# Editing a nanobody against an M23 family metallopeptidase

The starting design is a 118-residue nanobody with no clearly predicted way of sitting on its target, an M23 family metallopeptidase from Clostridiaceae. Every structure and binding effect here is computed from a model of the interface, not measured.

Target sequence: MIQPKPQPKKKHRQQKPQQTNAAKSLVLNFNDSTRMTWPVRGNVILDYSMDKTIYFPTLDQYKCNPGVVIQGDVSTPVVAPANAKVQEIGSNEEIGNYVVLNMGNKYTAVCGQLKELKVTANEYVKEGQVLGYIAEPTKYYSVEGANLFFEVTHEDKAIDPLDHMQ

Starting nanobody: EVQLVESGGGLVQPGGSLRLSCAASDYISIFREMGWYRQAPGKGREFVAAIPRSGITNYADSVKGRFTISRDNSKNTVYLQMNSLRAEDTAVYYCAAAQRRDSDYDYWGQGTQVTVSS

Folding the sequences together gives this model.
């Protein structure tokens, strides 16, 4: 007698993530209870603050901060905080090279101060996948030093990323 | 999982001083706020002091002027300096940390006993 196929157990194991990001889409289901992987682990040296201004040492100014600034060494790997689709790759004077991630349900993340990007626009990335590395800081963060700029938005409004961190 | 470990409790005479430490297993700068609570036998847990990541420290009225909360991000440690101790300060002291916006403390230590007795 032929025994039952063990395929049901293998089906459950097929849910394990794989490395074929460019050819395979991911479920993007970020929600209010989702907890992110830290894109870099380090001290938060500038807080999220949209209701009040905080002091930016390099600028010698008080301004709102739509994200967090996380201390890290140059060339530290920066990882995707959640499953996402790379929505945009760009550069500007304040945060240098950056990646915009669509995490689903109108949640978006920005990782800035990057170099040596490992992703391209429209690519799906898994939580924990390397996006790039911390660069030398831009002139806007020279006193703060090497860092990751990390912003999360929901419905186009900045939110505190630490509310969703693991 | 973030872990908080208190230390520095013990037996002390009235008028004496103790310094409690709370070592975190993660960067303390990730928390919106850290604080100290205490619980005497048969009583509810009561607020002692809080230190937000930015902004002004807060104290319960019963400890103002005697206790000072502080932190050292490089050591991932929060402190409670307790001066002019009184018998009513006898309790188990708990370190707590809040990460999420809904304002409840998410993480609690196991506590350290402080006993103020002659």
């Amino acid at each position: 007698m032929i025994q039952p196929k063990p395929q049901p157990k293998k089906k459950h194991r097929q849910q394990k993530p794989q490395q074929t990001n460019a050819a395979k889409s991911l479920v993007l289901n970020f929600n209010d209870s989702t907890r992110m992987t830290w894109p870099v682990r380090g001290n938060v040296i500038l807080d999220y603050s949209m209701d009040k201004t905080i002091y930016f040492p390099t600028l010698d100014q008080y301004k709102c901060n739509p994200g967090v600034v996380i201390q890290g060494d140059v060339s530290t790997p920066v990882v995707a905080p959640a499953n996402a689709k790379v929505q945009e790759i760009g550069s500007n004077e304040e945060i240098g090279n950056y990646v915009v991630l669509n995490m689903g349900n109108k949640y978006t993340a920005v990782c800035g101060q990057l170099k040596e990007l490992k992703v391209t626009a429209n690519e799906y990335v898994k939580e924990g996948q390397v996006l790039g590395y911390i660069a030398e800081p831009t002139k806007y963060y020279s006193v703060e030093g090497a860092n990751l700029f990390f912003e999360v938005t929901h419905e186009d409004k900045a939110i505190d990323p630490l509310d969703h961190m693991q | 999982e973030v872990q908080l470990v208190e230390s520095g409790g013990g037996l002390v005479q009235p008028g004496g001083s103790l310094r409690l430490s709370c070592a975190a297993s993660d960067y303390i700068s990730i928390f919106r706020e850290m604080g100290w609570y205490r619980q005497a036998p048969g009583k509810g847990r009561e607020f002692v002091a809080a230190i937000p990541r930015s902004g002004i420290t807060n104290y319960a009225d019963s400890v103002k002027g005697r206790f000072t909360i502080s932190r050292d991000n490089s050591k991932n440690t929060v402190y409670l300096q307790m001066n002019s101790l009184r018998a009513e300060d006898t309790a188990v002291y708990y370190c707590a940390a809040a990460q999420r916006r809904d304002s409840d403390y998410d993480y609690w230590g196991q506590g350290t006993q402080v006993t103020v007795s002659s």

Numbering runs sequentially along each chain, rather than by an antibody scheme. Each step edits the reference, the best design so far, and is compared with it.

## Step 1: Y27V+I30V

Q: What does Y27V+I30V do in CDR1, the nanobody's first binding loop?

A: Predicted affinity falls. The edits remove an aromatic ring and shorten a hydrophobic side chain, which may leave less surface to bury. Neither design has a reliable placement, so contacts cannot confirm this. The start remains the reference.

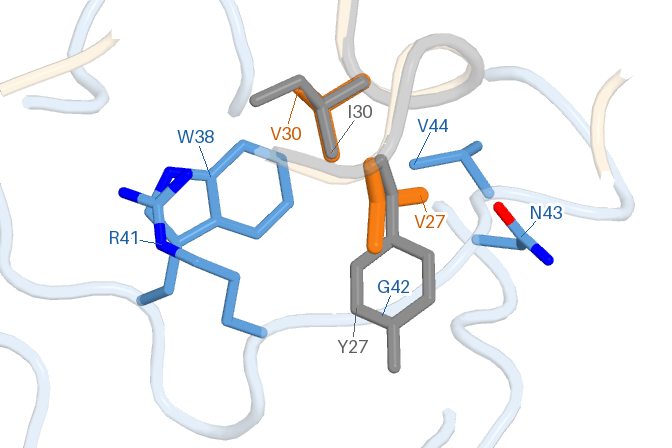
Y27V+I30V near target W38 and R41 to V44, with old side chains gray, new ones orange and target residues blue. Here and below, any dashes link polar atoms that lie close in one sampled model; the text follows the consensus of the predictions, so the two can differ.

## Step 2: R100G

Q: How does R100G, which removes a positive side chain from CDR3, affect the complex?

A: Predicted binding is about the same. The nanobody's position stays uncertain with either arginine or flexible glycine, and the edit is not kept.

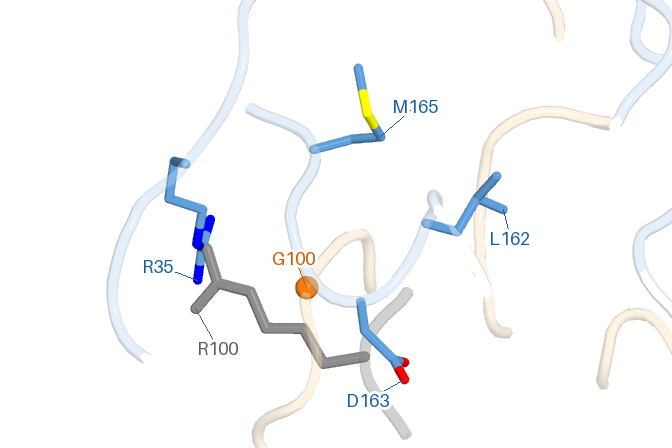
R100G beside target R35, L162, D163 and M165.

## Step 3: Y27A+R53K

Q: What follows from Y27A+R53K, spanning CDR1 and CDR2?

A: The pair is predicted to impair binding and is dropped. Alanine lacks the ring, while lysine keeps arginine's charge with fewer hydrogen-bond donors. With no dependable pose, the loss cannot be assigned to either edit.

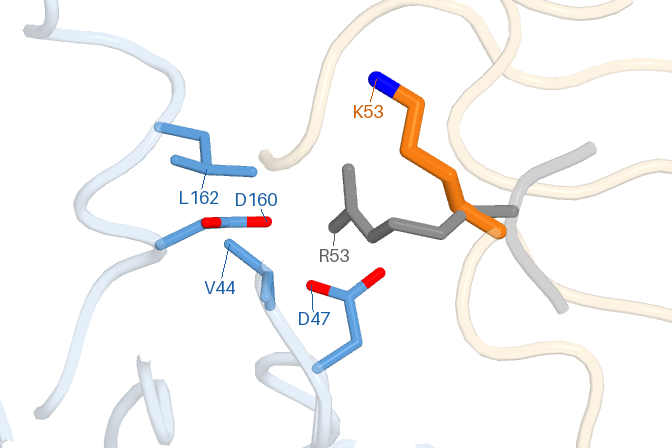
R53K with target V44, D47, D160 and L162.

## Step 4: Y27S+R101Q

Q: How does Y27S+R101Q fare, with neutral polar residues in CDR1 and CDR3?

A: Predicted binding is weaker, so the reference stands. Again there are no trustworthy contacts to compare. The losses so far all remove binder Y27, suggesting that its ring matters, although each includes a second edit.

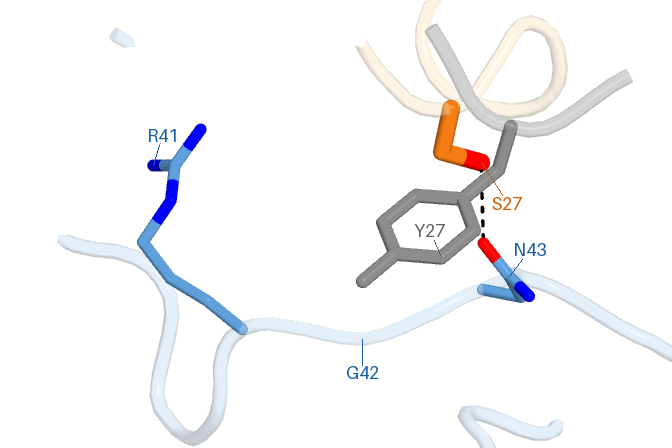
Y27S alongside target R41, G42 and N43.

## Step 5: S29T

Q: What happens when S29T adds a methyl group in CDR1?

A: Predicted affinity rises, and this design becomes the reference. The previously unsettled nanobody now takes a defined position. Its T29 hydrogen-bonds to target N43 and the backbone of target V44, and also rests against V44. Threonine keeps serine's hydroxyl, and its methyl plausibly adds packing while helping to orient that group.

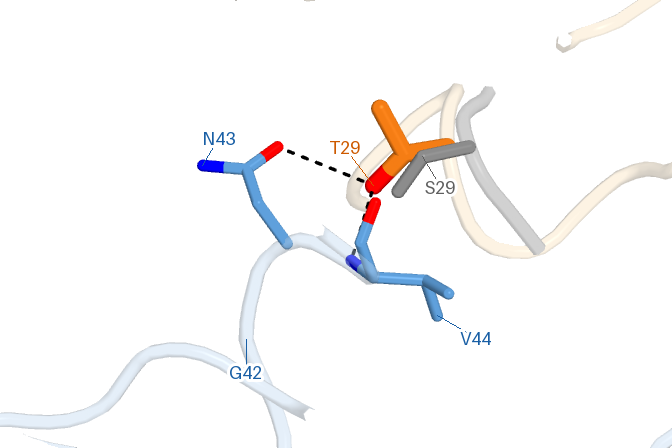
S29T next to target G42, N43 and V44.

## Step 6: Q99D

Q: What is the effect of Q99D, which puts an acid in place of a CDR3 amide?

A: Predicted affinity is far lower, and the edit is discarded. In the reference, binder Q99 lies against target M165 and hydrogen-bonds to the backbone of M165 and Q166. With aspartate, the pose becomes uncertain. Its shorter side chain cannot donate hydrogen bonds when charged, so it probably cannot replace those links.

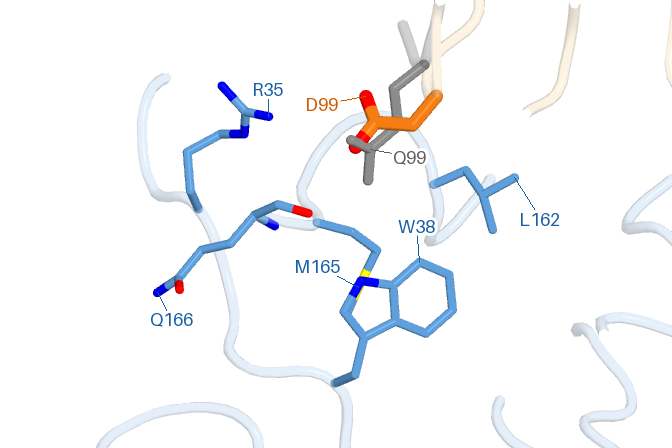
Q99D among target R35, W38, M165 and Q166.

## Step 7: I30Y

Q: How does the complex respond to I30Y, an aromatic replacement in CDR1?

A: Predicted binding is much stronger, making this the reference. Binder I30 packs against target W38, whereas Y30 spreads across target W38, G42 and V44 and hydrogen-bonds to the G42 backbone. A broad ring with a polar tip seems well suited to this mix of hydrophobic surface and exposed backbone. Elsewhere, binder R53 gains contact with target L162, while binder R101 loses a backbone hydrogen bond to target D163.

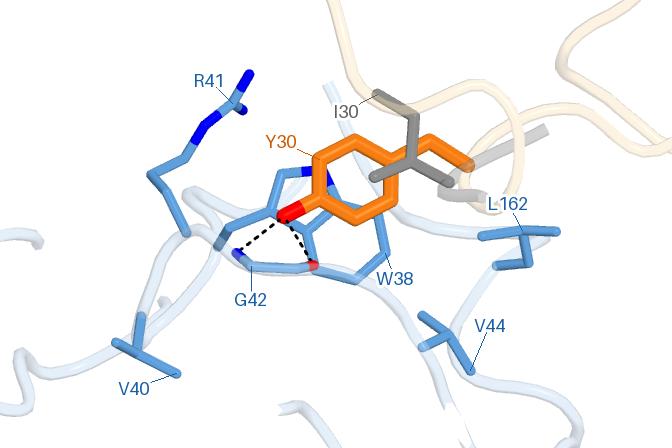
I30Y with target W38, G42, V44 and L162.

## Step 8: Y30N

Q: What does Y30N, a small amide at the same position, do?

A: It is predicted to destabilize the complex greatly, so Y30 stays. The nanobody can no longer be placed reliably. Asparagine can form hydrogen bonds, but presumably lacks the reach and surface to span target W38, G42 and V44.

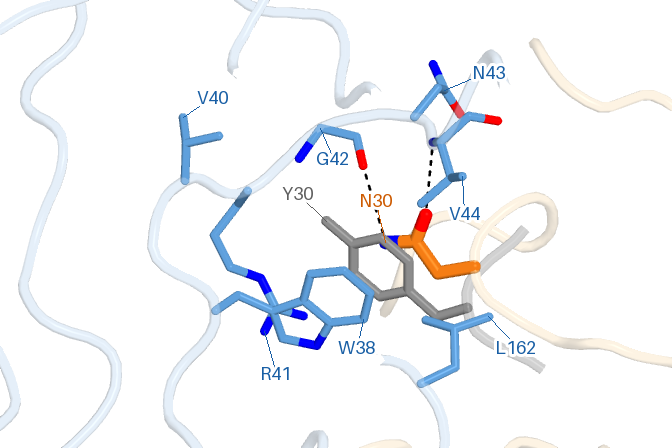
Y30N near target W38, G42, N43 and V44.

## Step 9: D26S+R53Q

Q: What comes of D26S+R53Q, which neutralizes a charge in both CDR1 and CDR2?

A: Predicted affinity falls sharply, and neither edit is kept. In the reference, binder D26 forms a salt bridge with target R41, while binder R53 forms one with target D47 and packs against D47 and L162. Neutral replacements cannot supply these charge pairs, which may explain why the variant has no settled pose. Each edit's share is unknown.

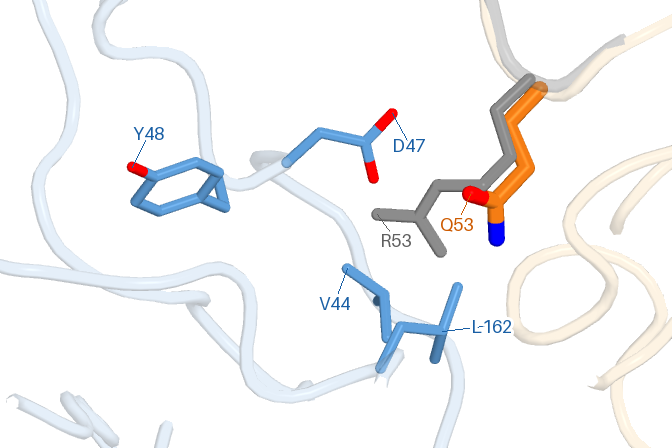
R53Q beside target V44, D47, Y48 and L162.

## Step 10: D26T

Q: How does D26T in CDR1 fare as a single edit?

A: Predicted binding is much weaker, and the reference holds. The salt bridge to target R41 gives way to a glancing contact from binder T26. Since nothing else is edited, this points to the negative charge as an important part of the interface.

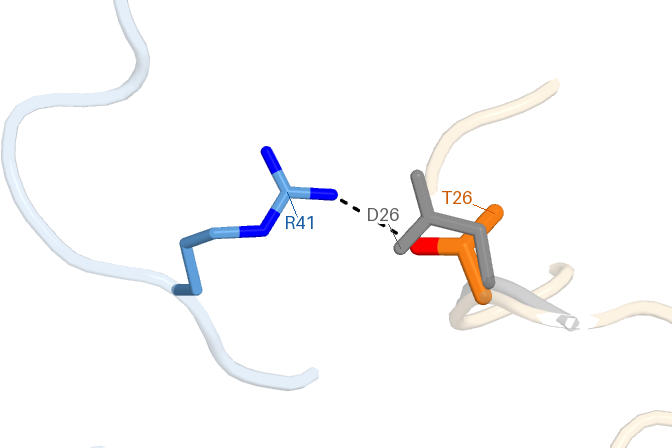
D26T with target R41.

## Step 11: D26Q+Y30V

Q: What does D26Q+Y30V do within CDR1?

A: The pair is predicted to impair binding severely and is set aside. Binder Q26 only grazes target R41. Binder V30 still meets target W38 and V44, but loses the packing and hydrogen bond at G42.

The nanobody also shifts. Its T29 packs against target N43 instead of V44, its R32 and R53 lose their packing with target L162, and its R101 regains a backbone hydrogen bond to target D163. The new contacts apparently do not offset the losses.

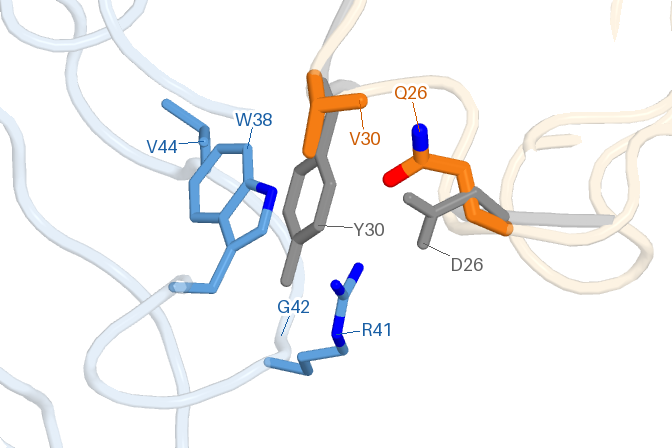
D26Q+Y30V near target W38, R41, G42 and V44.

## Step 12: Y30D

Q: What happens when Y30D brings another negative charge into CDR1?

A: Predicted affinity is much lower, leaving the reference unchanged. No dependable pose emerges. Aspartate is probably too short to cover target W38, G42 and V44, and its charge would be costly to bury. Asparagine and valine also lack tyrosine's ring, so size may be the common problem.

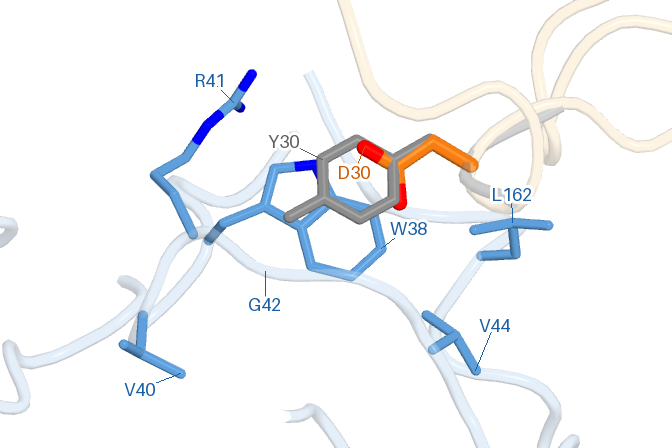
Y30D among target W38, R41, G42 and V44.

## Step 13: Y27F+R100K

Q: What is the result of Y27F+R100K, in CDR1 and CDR3?

A: Predicted affinity is essentially unchanged, and the edits are not carried forward. Binder F27 lies along target R41, G42 and N43 just as tyrosine does, suggesting that the hydroxyl is dispensable. Binder R100 sits near the similarly positive target R35, which K100 hardly contacts. Meanwhile, target D160 switches its salt bridge from binder R101 to binder R53.

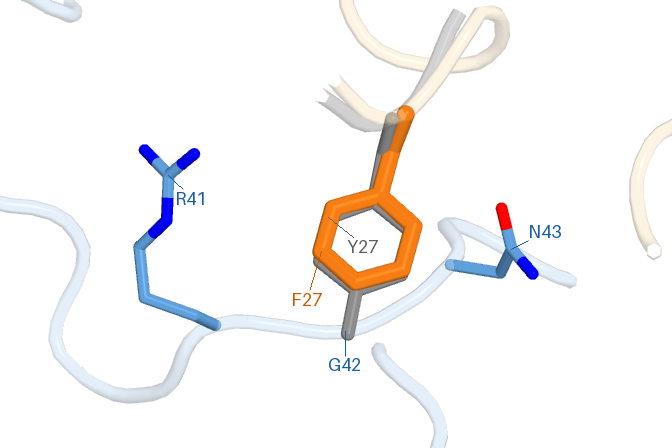
Y27F alongside target R41, G42 and N43.

## Step 14: S54D+I56T

Q: How does S54D+I56T, which makes CDR2 more polar, affect the complex?

A: The pair is predicted to stabilize the complex, and both edits enter the reference. Binder S54 has no consistent partner, whereas D54 forms a salt bridge with target K52. Binder position 56 makes no lasting contact before or after, and binder R101 loses its bridge to target D160. The new charge pair is a plausible cause of the gain, but neither edit is tested alone.

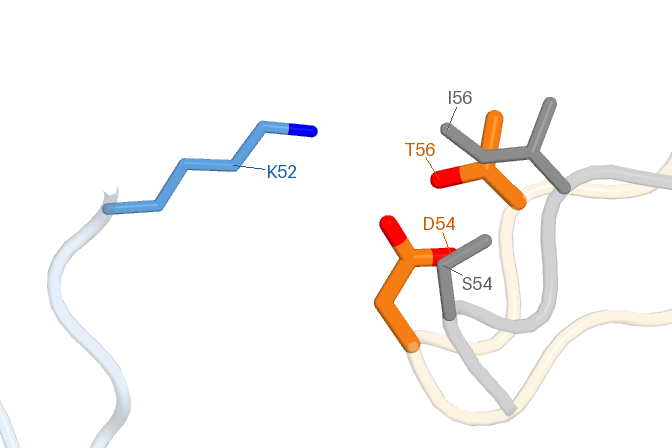
S54D+I56T with target K52.

## Step 15: T29Y

Q: What follows from T29Y, which adds an aromatic ring to CDR1?

A: Predicted affinity falls steeply, so T29 stays. Threonine hydrogen-bonds to target N43 and the V44 backbone, while the tyrosine variant has no well-defined placement. The ring probably crowds this close approach and carries the hydroxyl too far out.

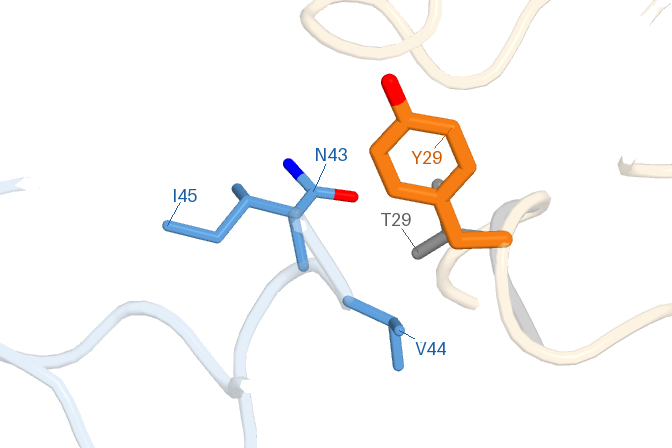
T29Y beside target N43, V44 and I45.

## What this target wants from a binder

The best design is S29T+I30Y+S54D+I56T, with far stronger predicted binding than the start.

Final nanobody: EVQLVESGGGLVQPGGSLRLSCAASDYITYFREMGWYRQAPGKGREFVAAIPRDGTTNYADSVKGRFTISRDNSKNTVYLQMNSLRAEDTAVYYCAAAQRRDSDYDYWGQGTQVTVSS

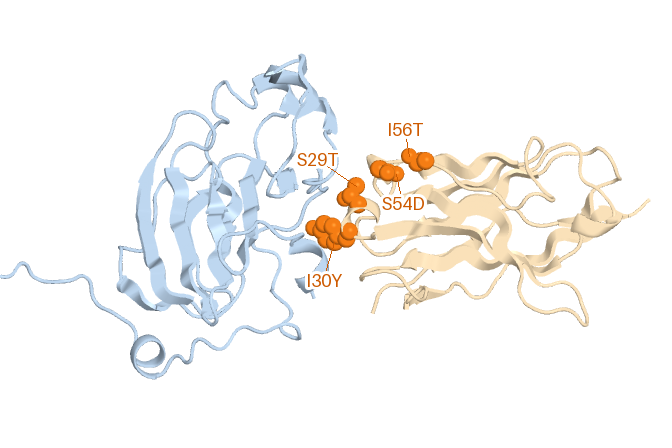
The whole final complex, with the target pale blue, the binder pale orange and side chains that differ from the start as orange spheres.

The predictions favor a CDR1 fitted closely to target W38 and the loop from R41 to V44. On the binder, that means aspartate at 26 to pair with target R41, compact threonine at 29 for hydrogen bonding and packing, and tyrosine at 30 to cover target W38 and V44 while reaching the G42 backbone. An aromatic ring also appears useful at binder position 27.

Around this core, the predictions favor glutamine at binder position 99, linked to the backbone of target M165 and Q166, along with complementary charges. In the final model, binder R53 pairs with target D47 and D160, binder D54 with target K52, and binder R32 and R101 with target D163, though no single edit tests these pairs.

The edits to avoid, according to the predictions, are those that neutralize binder D26, put a bulky ring at 29, shrink Y30 or replace Q99 with a short acid.